A tryptophan near the C-terminus of the target, an Rpn family recombination-promoting nuclease/putative transposase, marks one end of a broad, mostly helical binding site. Our starting design, a three-helix minibinder of 74 residues, meets that ring with its first two helices. All structures and binding effects here are computed estimates, with no experiment behind them.

Target sequence: MDSKELEKQIEVAGITTDPIFNWVIEQDYNCRDLLRAILPELNIQTVKFETQKRLKFHPSMHGVIPDIYAIDNYDRVYDIELQMTQQNFLGKRVRYYFSMMDQSLLMKGKSYRYLPPTYLIFILPTDPLNQNLYRYDGSWHIKDFNNDPLQVEQKLVLLNANRNKGEITPRLQNFFELMHGRINTNDSFYKKTLKNTKLIQKEGKNLWTIK

Starting binder: SSQMLKMLKKFGIEFPEDDFDNMLFLLLIMTLFFKIKLKFTGKSRKEVLKEVKEAGKELMKEMRKKKKEKKKKQ

Modelled complex:
């Protein structure tokens, strides 16, 4: 099965449909569990989730509505974006999203010390940097210094769902496989669901086309 | 409303035990049902999405019920 047919299976399954993705992540502890799978090194314990947060601070401004906006128990702020369409100007969009997050996070008259760490996470169906890695990490860099020497604390995470080279957790691997319409051979529930997709579609056709 | 649960039972599809896998399973099933209902009912995307979300709530209730039953046996 070539890559174009796999992309069609993802579109047929519709896992990239933002309204369903957002609704599922909003339920119970799903947002926390997703963040723990993406960023296990942060040891996230709890999150507070905000649906449909609009970031627009002036009438003429280009507004932003994050897909998932969350704050963890250490006050780290997360914006998770499912970007399943063409990715024109990704870098400029990254810059703008971070700026809008910061505008929402620092009240007038407060010290800059109160700006929390921010994470902007893009889940992408294709490899944004063509290095065949499942995850790319971005942060501020000053030449000849260690990573983020001024402690800007803006972290970019690009997740490449089309590839999984490098170390990846089983949970995130299962997520990427599902996005491609593939199943882990050891997980019978995914296999039954995907194996029976045509039969499920036929049953739905029979149930819902009356009239 | 219970049509999603009936289809899962008809095809012998059981819920995963791991919470993360449950989330992925819910996403897959709701997406499949959304695509099927949108294609075959003639309803608007908004209408179908509302129905699929209600079915998803029922599915989550069943998942919670099975977790309670398993915990009770322990």
């Amino acid at each position: 099965m070539d890559s174009k047919e796999l992309e069609k299976q993802i579109e047929v399954a519709g896992i990239t449909t933002d309204p369903i993705f957002n609704w599922v992540i909003e339920q119970d502890y799903n947002c926390r569990d997703l963040l723990r799978a993406i960023l296990p090194e942060l040891n996230i314990q709890t999150v507070k989730f905000e649906t449909q947060k609009r970031l627009k601070f002036h009438p003429s401004m280009h507004g932003v509505i994050p897909d998932i906006y969350a704050i963890d128990n250490y006050d780290r702020v997360y914006d998770i974006e499912l970007q399943m369409t063409q990715q024109n100007f990704l870098g400029k969009r990254v810059r703008y999203y971070f700026s809008m997050m910061d505008q929402s996070l620092l009240m007038k008259g407060k010290s800059y010390r109160y700006l929390p760490p921010t994470y902007l996470i893009f889940i992408l169906p294709t490899d944004p940097l063509n290095q065949n890695l499942y995850r790319y990490d971005g942060s501020w860099h000053i030449k000849d210094f260690n990573n983020d020497p001024l402690q800007v604390e803006q972290k970019l995470v690009l997740l490449n769902a089309n590839r999984n080279k490098g170390e990846i957790t089983p949970r995130l691997q299962n997520f990427f496989e599902l996005m491609h319409g593939r199943i882990n051979t050891n997980d019978s529930f995914y296999k039954k669901t995907l194996k029976n997709t045509k039969l499920i579609q036929k049953e739905g056709k029979n149930l819902w086309t009356i009239k | 409303s219970s049509q999603m649960l009936k289809m899962l039972k008809k095809f012998g599809i059981e819920f995963p035990e791991d919470d993360f896998d449950n989330m992925l399973f819910l996403l897959l099933i709701m997406t499949l049902f959304f695509k099927i209902k949108l294609k075959f009912t003639g309803k608007s995307r908004k209408e179908v999405l509302k129905e699929v979300k209600e079915a998803g709530k029922e599915l989550m209730k069943e998942m919670r019920k099975k977790k309670k039953e398993k915990k009770k046996k322990q």

That tryptophan is target W208. Binder helix 2 also covers a hydrophobic patch around target F21, V24 and L178, while helix 3 leans on target W23. Every substitution is made in the binder, and each mutant is compared with the baseline, the best design so far.

## Both ends of helix 2

What do D21S and F40Y do together? They are predicted to stabilize the complex, and this mutant becomes the baseline. Serine removes a negative charge near target D187 but gives up contact with F189. Tyrosine keeps its predecessor's packing against target K205. Reduced repulsion may help, though neither substitution is tested alone.

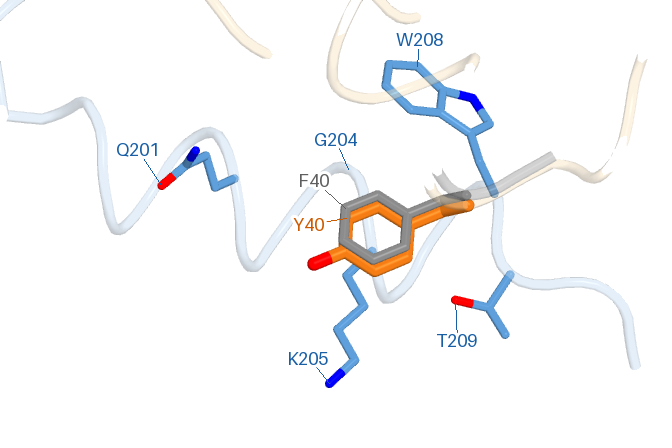
F40Y beside target K205 and W208, with the old side chain gray, the new one orange and target residues blue. The close-ups each come from a single predicted structure, whose polar contacts are dashed; the text counts only contacts that most of the models share.

## Around target F189

How do E14A and F25I fare? The mutant scores below the baseline. Alanine gains a backbone hydrogen bond with target T193, and isoleucine still meets target F189. However, binder G12 loses its bond to target K192 and binder M7 leaves target W208, which may outweigh the gain.

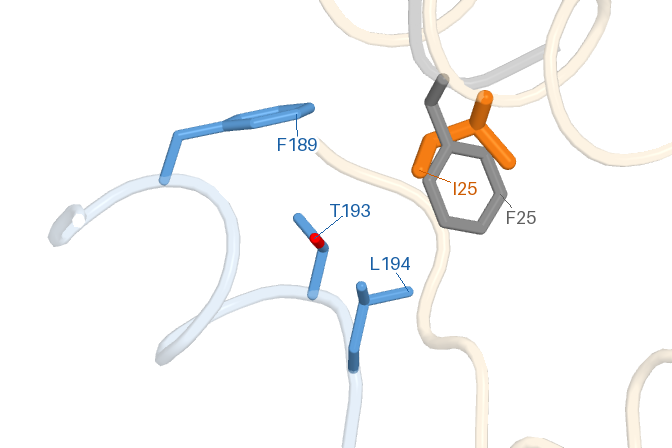
F25I with target F189, T193 and L194.

## Between helices 2 and 3

What about adding hydrophobicity with T41I and R45L? This pair underperforms badly in silico. Position 41 lets go of target W208, and binder Q3 loses its hydrogen bond to the same ring. The leucine only grazes target Q9 and A13, apparently offering little in return.

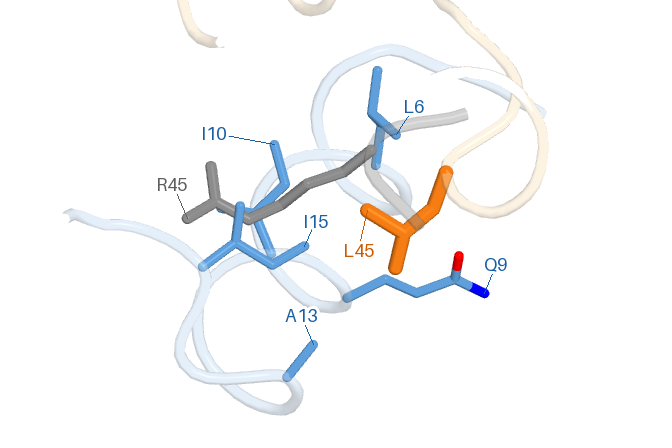
R45L near target Q9 and A13, with the old binder laid onto the new pose.

## Leucines around the first loop

Where do F11L, I13L, S21P and K53R lead? They are predicted to destabilize the complex. The smaller side chain at 11 keeps target L199 and I200 but no longer reaches N196 or E203. Position 13 trades target K192 and T193 for N196. Proline adds no lasting contact, and arginine rests on target W23 as lysine did.

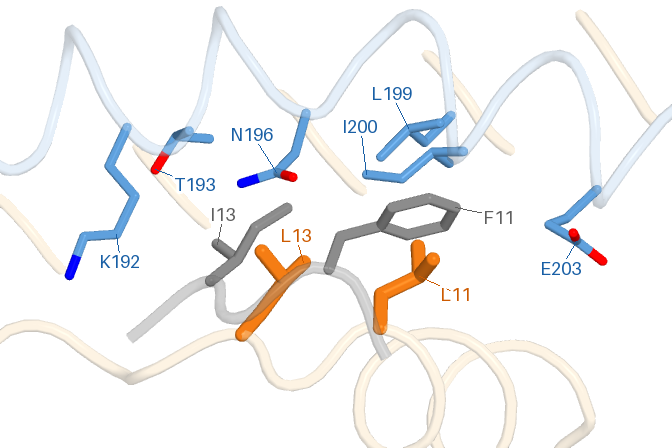
F11L and I13L near target N196, L199 and I200.

## Replacing phenylalanines

What happens with F11H, I13V, F20K and F34I? The mutant scores far below the baseline. It has no reliable modeled pose, so its contacts are unknown. In the baseline, binder F11 covers target L199 and I200, and binder F20 covers target L34, A37 and F175. Polar replacements plausibly suit such greasy surfaces poorly.

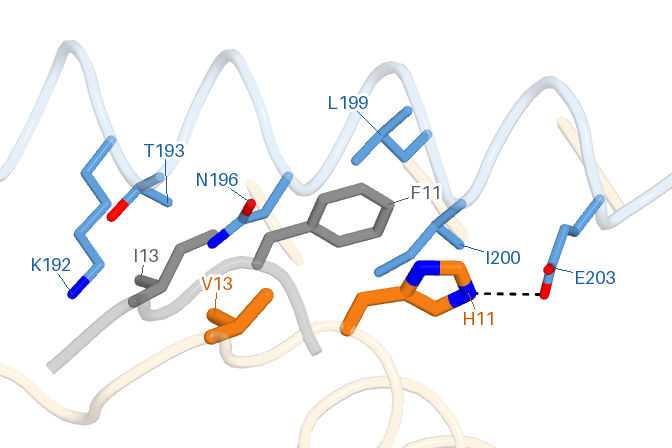
F11H and I13V with target T193, L199 and I200.

## Larger rings

How does the binder take M7F, G12S, F25W and L49I? It underperforms in silico. The new phenylalanine gains target L199 and I200 but leaves W208, while serine loses glycine's backbone bond to target K192. Tryptophan finds no new partner, and isoleucine drops target I20. Binder K10 also loses its salt bridge to target E203.

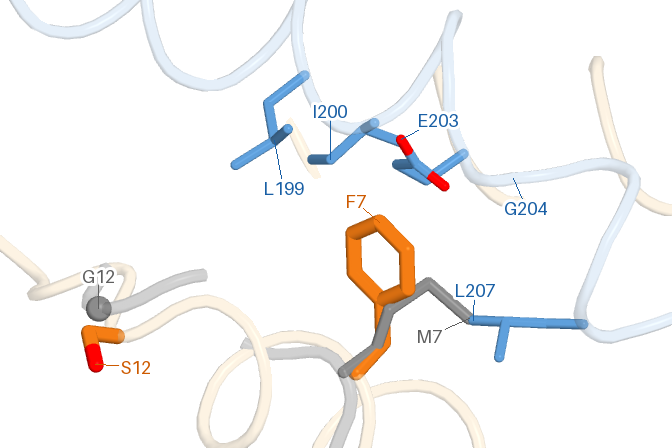
M7F and G12S near target L199, E203 and L207, with the old binder laid onto the new pose.

## Proline in helix 3

What comes of I13V with L49P? The pair is predicted to destabilize the complex. Valine exchanges target K192 and T193 for N196. Proline gives up leucine's hold on target P19 and I20 and, lacking a backbone amide hydrogen, may also disturb helix 3.

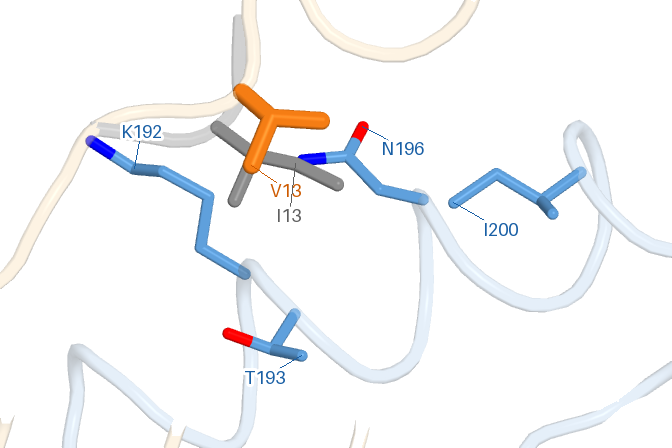
I13V among target K192, T193 and N196.

## Glycines out, arginines in

How do G12S, Y40R, L49R and G56N compare? They score far below the baseline, and the binder's placement is too uncertain to read contacts. Arginine at 49 may be a poor match for nonpolar target P19 and I20, but any of the substitutions could contribute.

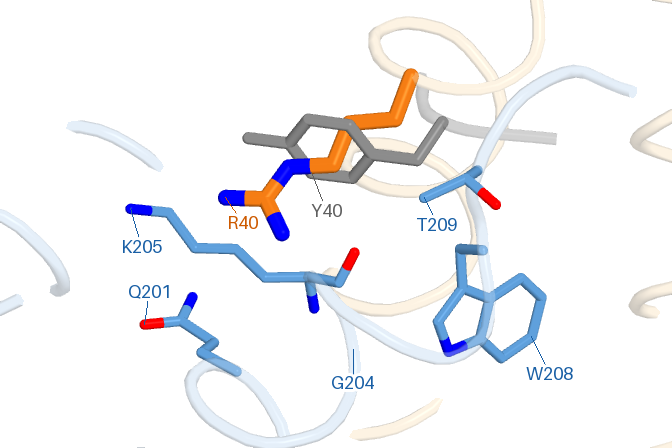
Y40R with target K205 and W208.

## Tryptophan in helix 3

Do G42H and L49W shift the balance? The mutant scores about level with the baseline, which stays. Histidine, like glycine, only brushes target I210. Tryptophan keeps target P19 and I20 and adds W23, while binder F20 slips off target F175. Position 49 seems to have room for a large hydrophobe.

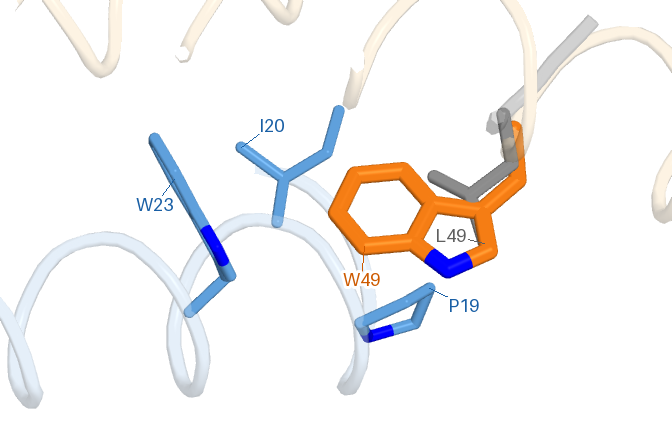
L49W beside target P19, I20 and W23.

## An acid in helix 2

What is the effect of P16I and L32E? They underperform in silico. Isoleucine keeps target F189, and glutamate gains packing against target T197 and a hydrogen bond to Q201. The cost may lie in partly burying a charge, or in binder F11 and L28 losing target N196 and Y190, respectively.

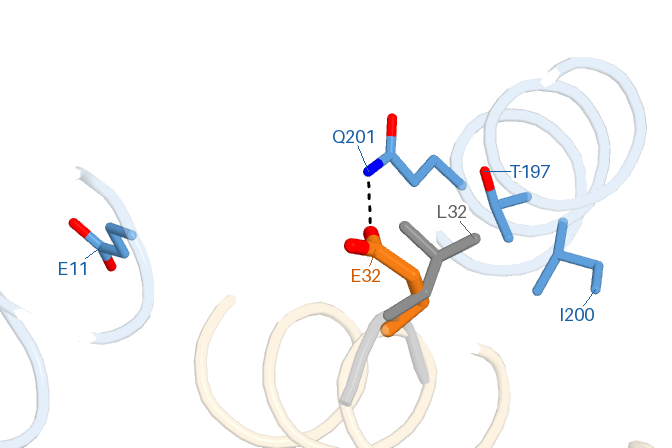
L32E near target T197 and Q201.

## Reshaping the central face

Where do F20Y, L24I, L27W and K57W land? They score far below the baseline. Tyrosine bonds to the backbone of target F175 but leaves D33, L34 and A37, and isoleucine loses target N174 and F175. Tryptophan at 27 bonds to target D18 but sheds I15 and V24, while position 57 keeps target W23. The new hydrogen bonds apparently cannot repay the lost packing.

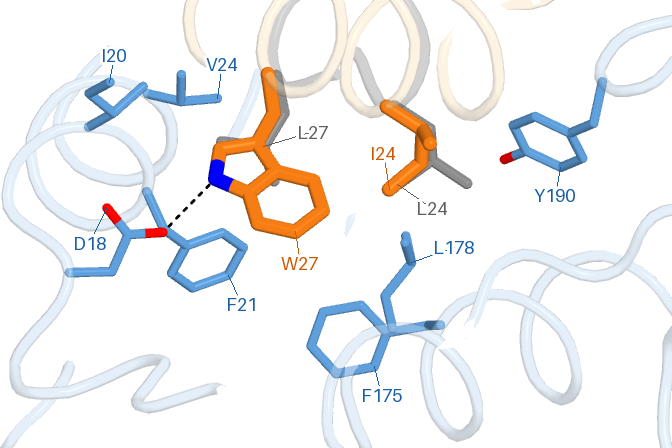
L27W and L24I among target D18, F21, F175 and L178.

## Amides at the interface

What follows from I13Q, S21D, T31N and L32V? This mutant outperforms the baseline in silico and takes its place. Glutamine hydrogen-bonds to target T193 and N196, asparagine bonds to the backbone of target T16 and T17, and valine settles against target T197. The amides plausibly suit these spots because they can both donate and accept hydrogen bonds.

The restored aspartate now bonds to target Y190, suggesting that an acid at 21 is not inherently a liability. The credit belongs to the whole set.

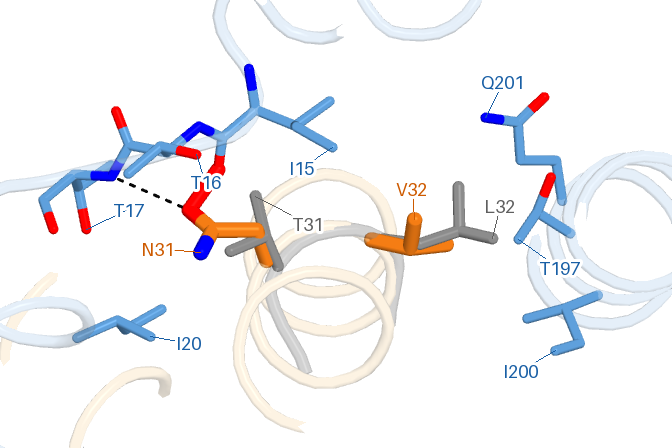
T31N and L32V with target T16, T17 and T197.

## Reversing a charge

How much do K35E and T41S matter? Predicted stability is about unchanged, and the baseline stays. Glutamate bonds to the backbone of target A13 where lysine bonded to G14, so this loop seems to accept either charge. Serine keeps only a faint touch on target W208.

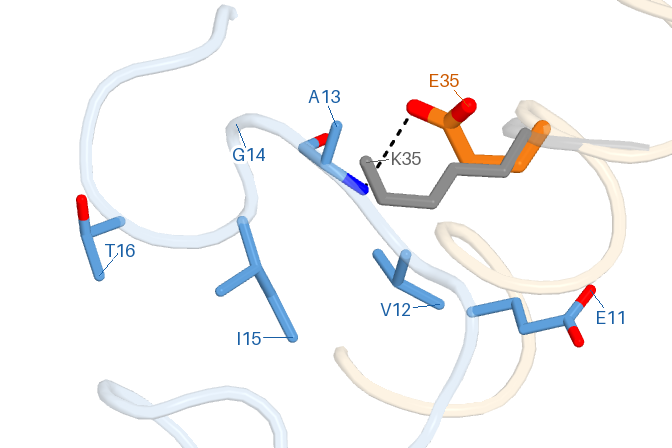
K35E beside target V12, A13 and G14.

## Histidines and a longer amide

What do M7L, N31Q, I36H and Y40H bring? They are predicted to destabilize the complex. Glutamine bonds to target D18 instead of the T16 and T17 backbone, perhaps because of its extra carbon. Positions 7 and 36 both lose target I200, and positions 7 and 40 lose target W208.

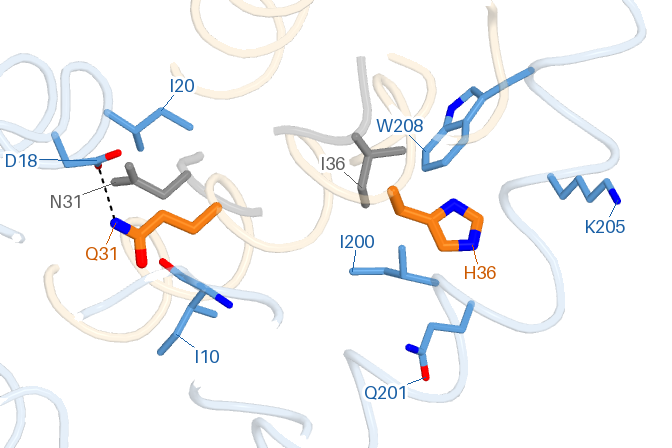
N31Q and I36H with target D18, I200 and W208.

## A more hydrophobic set

How does the complex respond to Q3F, P16M, L27F and K35V? It is predicted to be strongly destabilized. Position 3 leaves target W208, methionine leaves target F189, and the ring at 27 misses target L178. Valine has no polar tip to replace lysine's bond to target G14, and binder Q13 loses target T193.

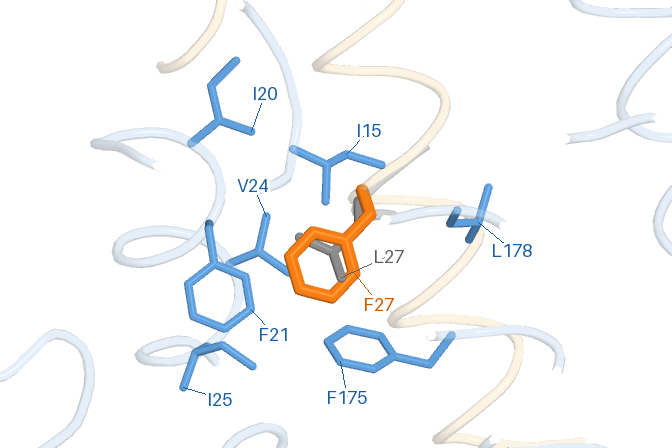
L27F among target F21, V24 and L178.

## Smaller side chains on helix 1

What if M7S and F11L come with E14F and L26M? The mutant underperforms by a wide margin in silico. Serine scarcely reaches the target, leucine retains only target I200, and methionine just skims target V24. The new phenylalanine finds target N196 and L199 but apparently cannot compensate.

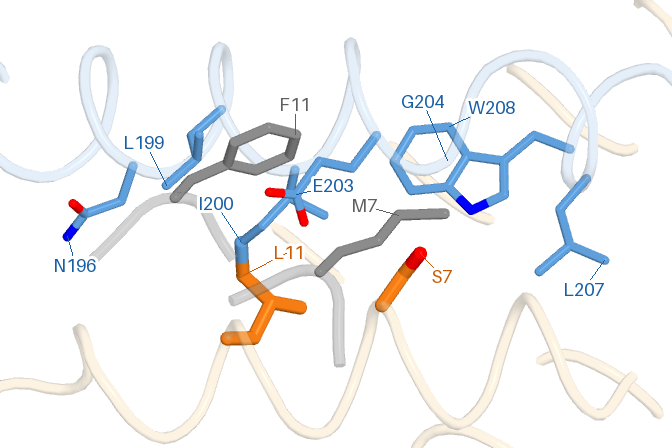
M7S and F11L facing target I200, E203 and W208.

## Lysines and aromatics

How do F11K, F25W, L27Y and M60K perform? They score far below the baseline. The lysines form salt bridges with target E203 and D28 but surrender I200 and W23. Tryptophan loses target T193, while tyrosine broadens its packing and bonds to target D18. Exposed salt bridges may be poor replacements for hydrophobic contact, though the contacts alone don't explain so large a drop.

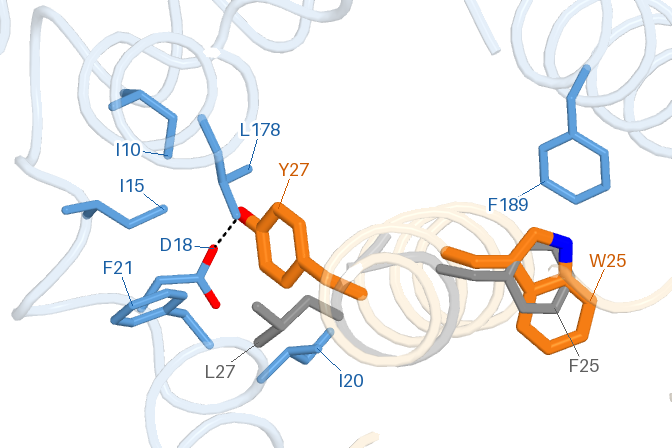
L27Y and F25W with target D18, F21, L178 and F189.

## Swapping leucine and glutamine

What does pairing Q3L with L27Q do? It is predicted to destabilize the complex greatly, and no dependable pose emerges. In the baseline, binder Q3 lies against target L207 and W208, and binder L27 against target F21, V24 and L178. Burying an amide in that latter patch is a likely cost, though Q3L may contribute.

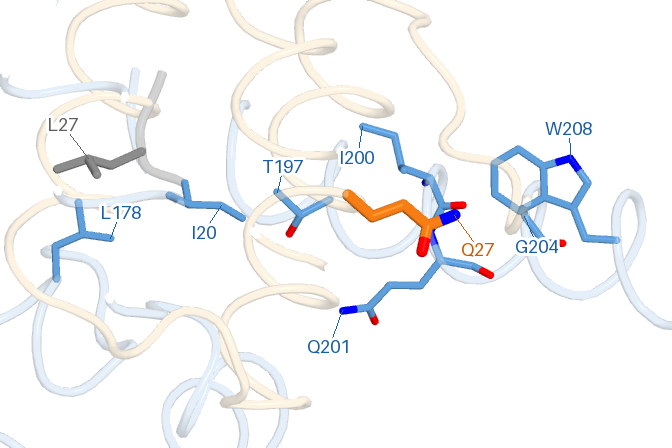
L27Q with target I20 and L178, the mutant laid onto the earlier design's pose.

## What this target wants

The best design carries I13Q, T31N, L32V and F40Y, with D21 back as it began. It scores far above the start, and its interface is modeled with confidence.

Final binder: SSQMLKMLKKFGQEFPEDDFDNMLFLLLIMNVFFKIKLKYTGKSRKEVLKEVKEAGKELMKEMRKKKKEKKKKQ

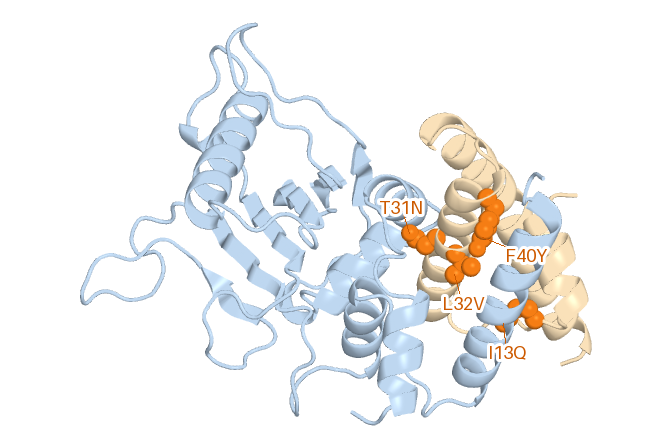
The final complex, with the target pale blue, the binder pale orange and side chains that differ from the start as orange spheres.

The predictions favor a hydrophobic face on helix 2, with binder F20 against target L34 and F175, and leucines at 24, 27 and 28 around target L178. Binder M7, F11, I36 and Y40 cover the target surface from L199 to W208. Helix 3 contributes leucine or tryptophan at 49 against target P19 and I20, and methionine at 60 against target W23.

Around that core, the predictions favor polar groups with specific partners: glutamine at 13 for target T193 and N196, aspartate at 21 for target Y190, and asparagine at 31 for the target backbone at T16 and T17.

They disfavor rings or polar groups at binder position 27, proline or arginine at 49, and replacing binder M7, F11, G12, F20 or F25. Because substitutions come in groups, each of these is an inference, but the broader pattern recurs: a new hydrogen bond or salt bridge rarely pays in these models when hydrophobic packing is lost along with it.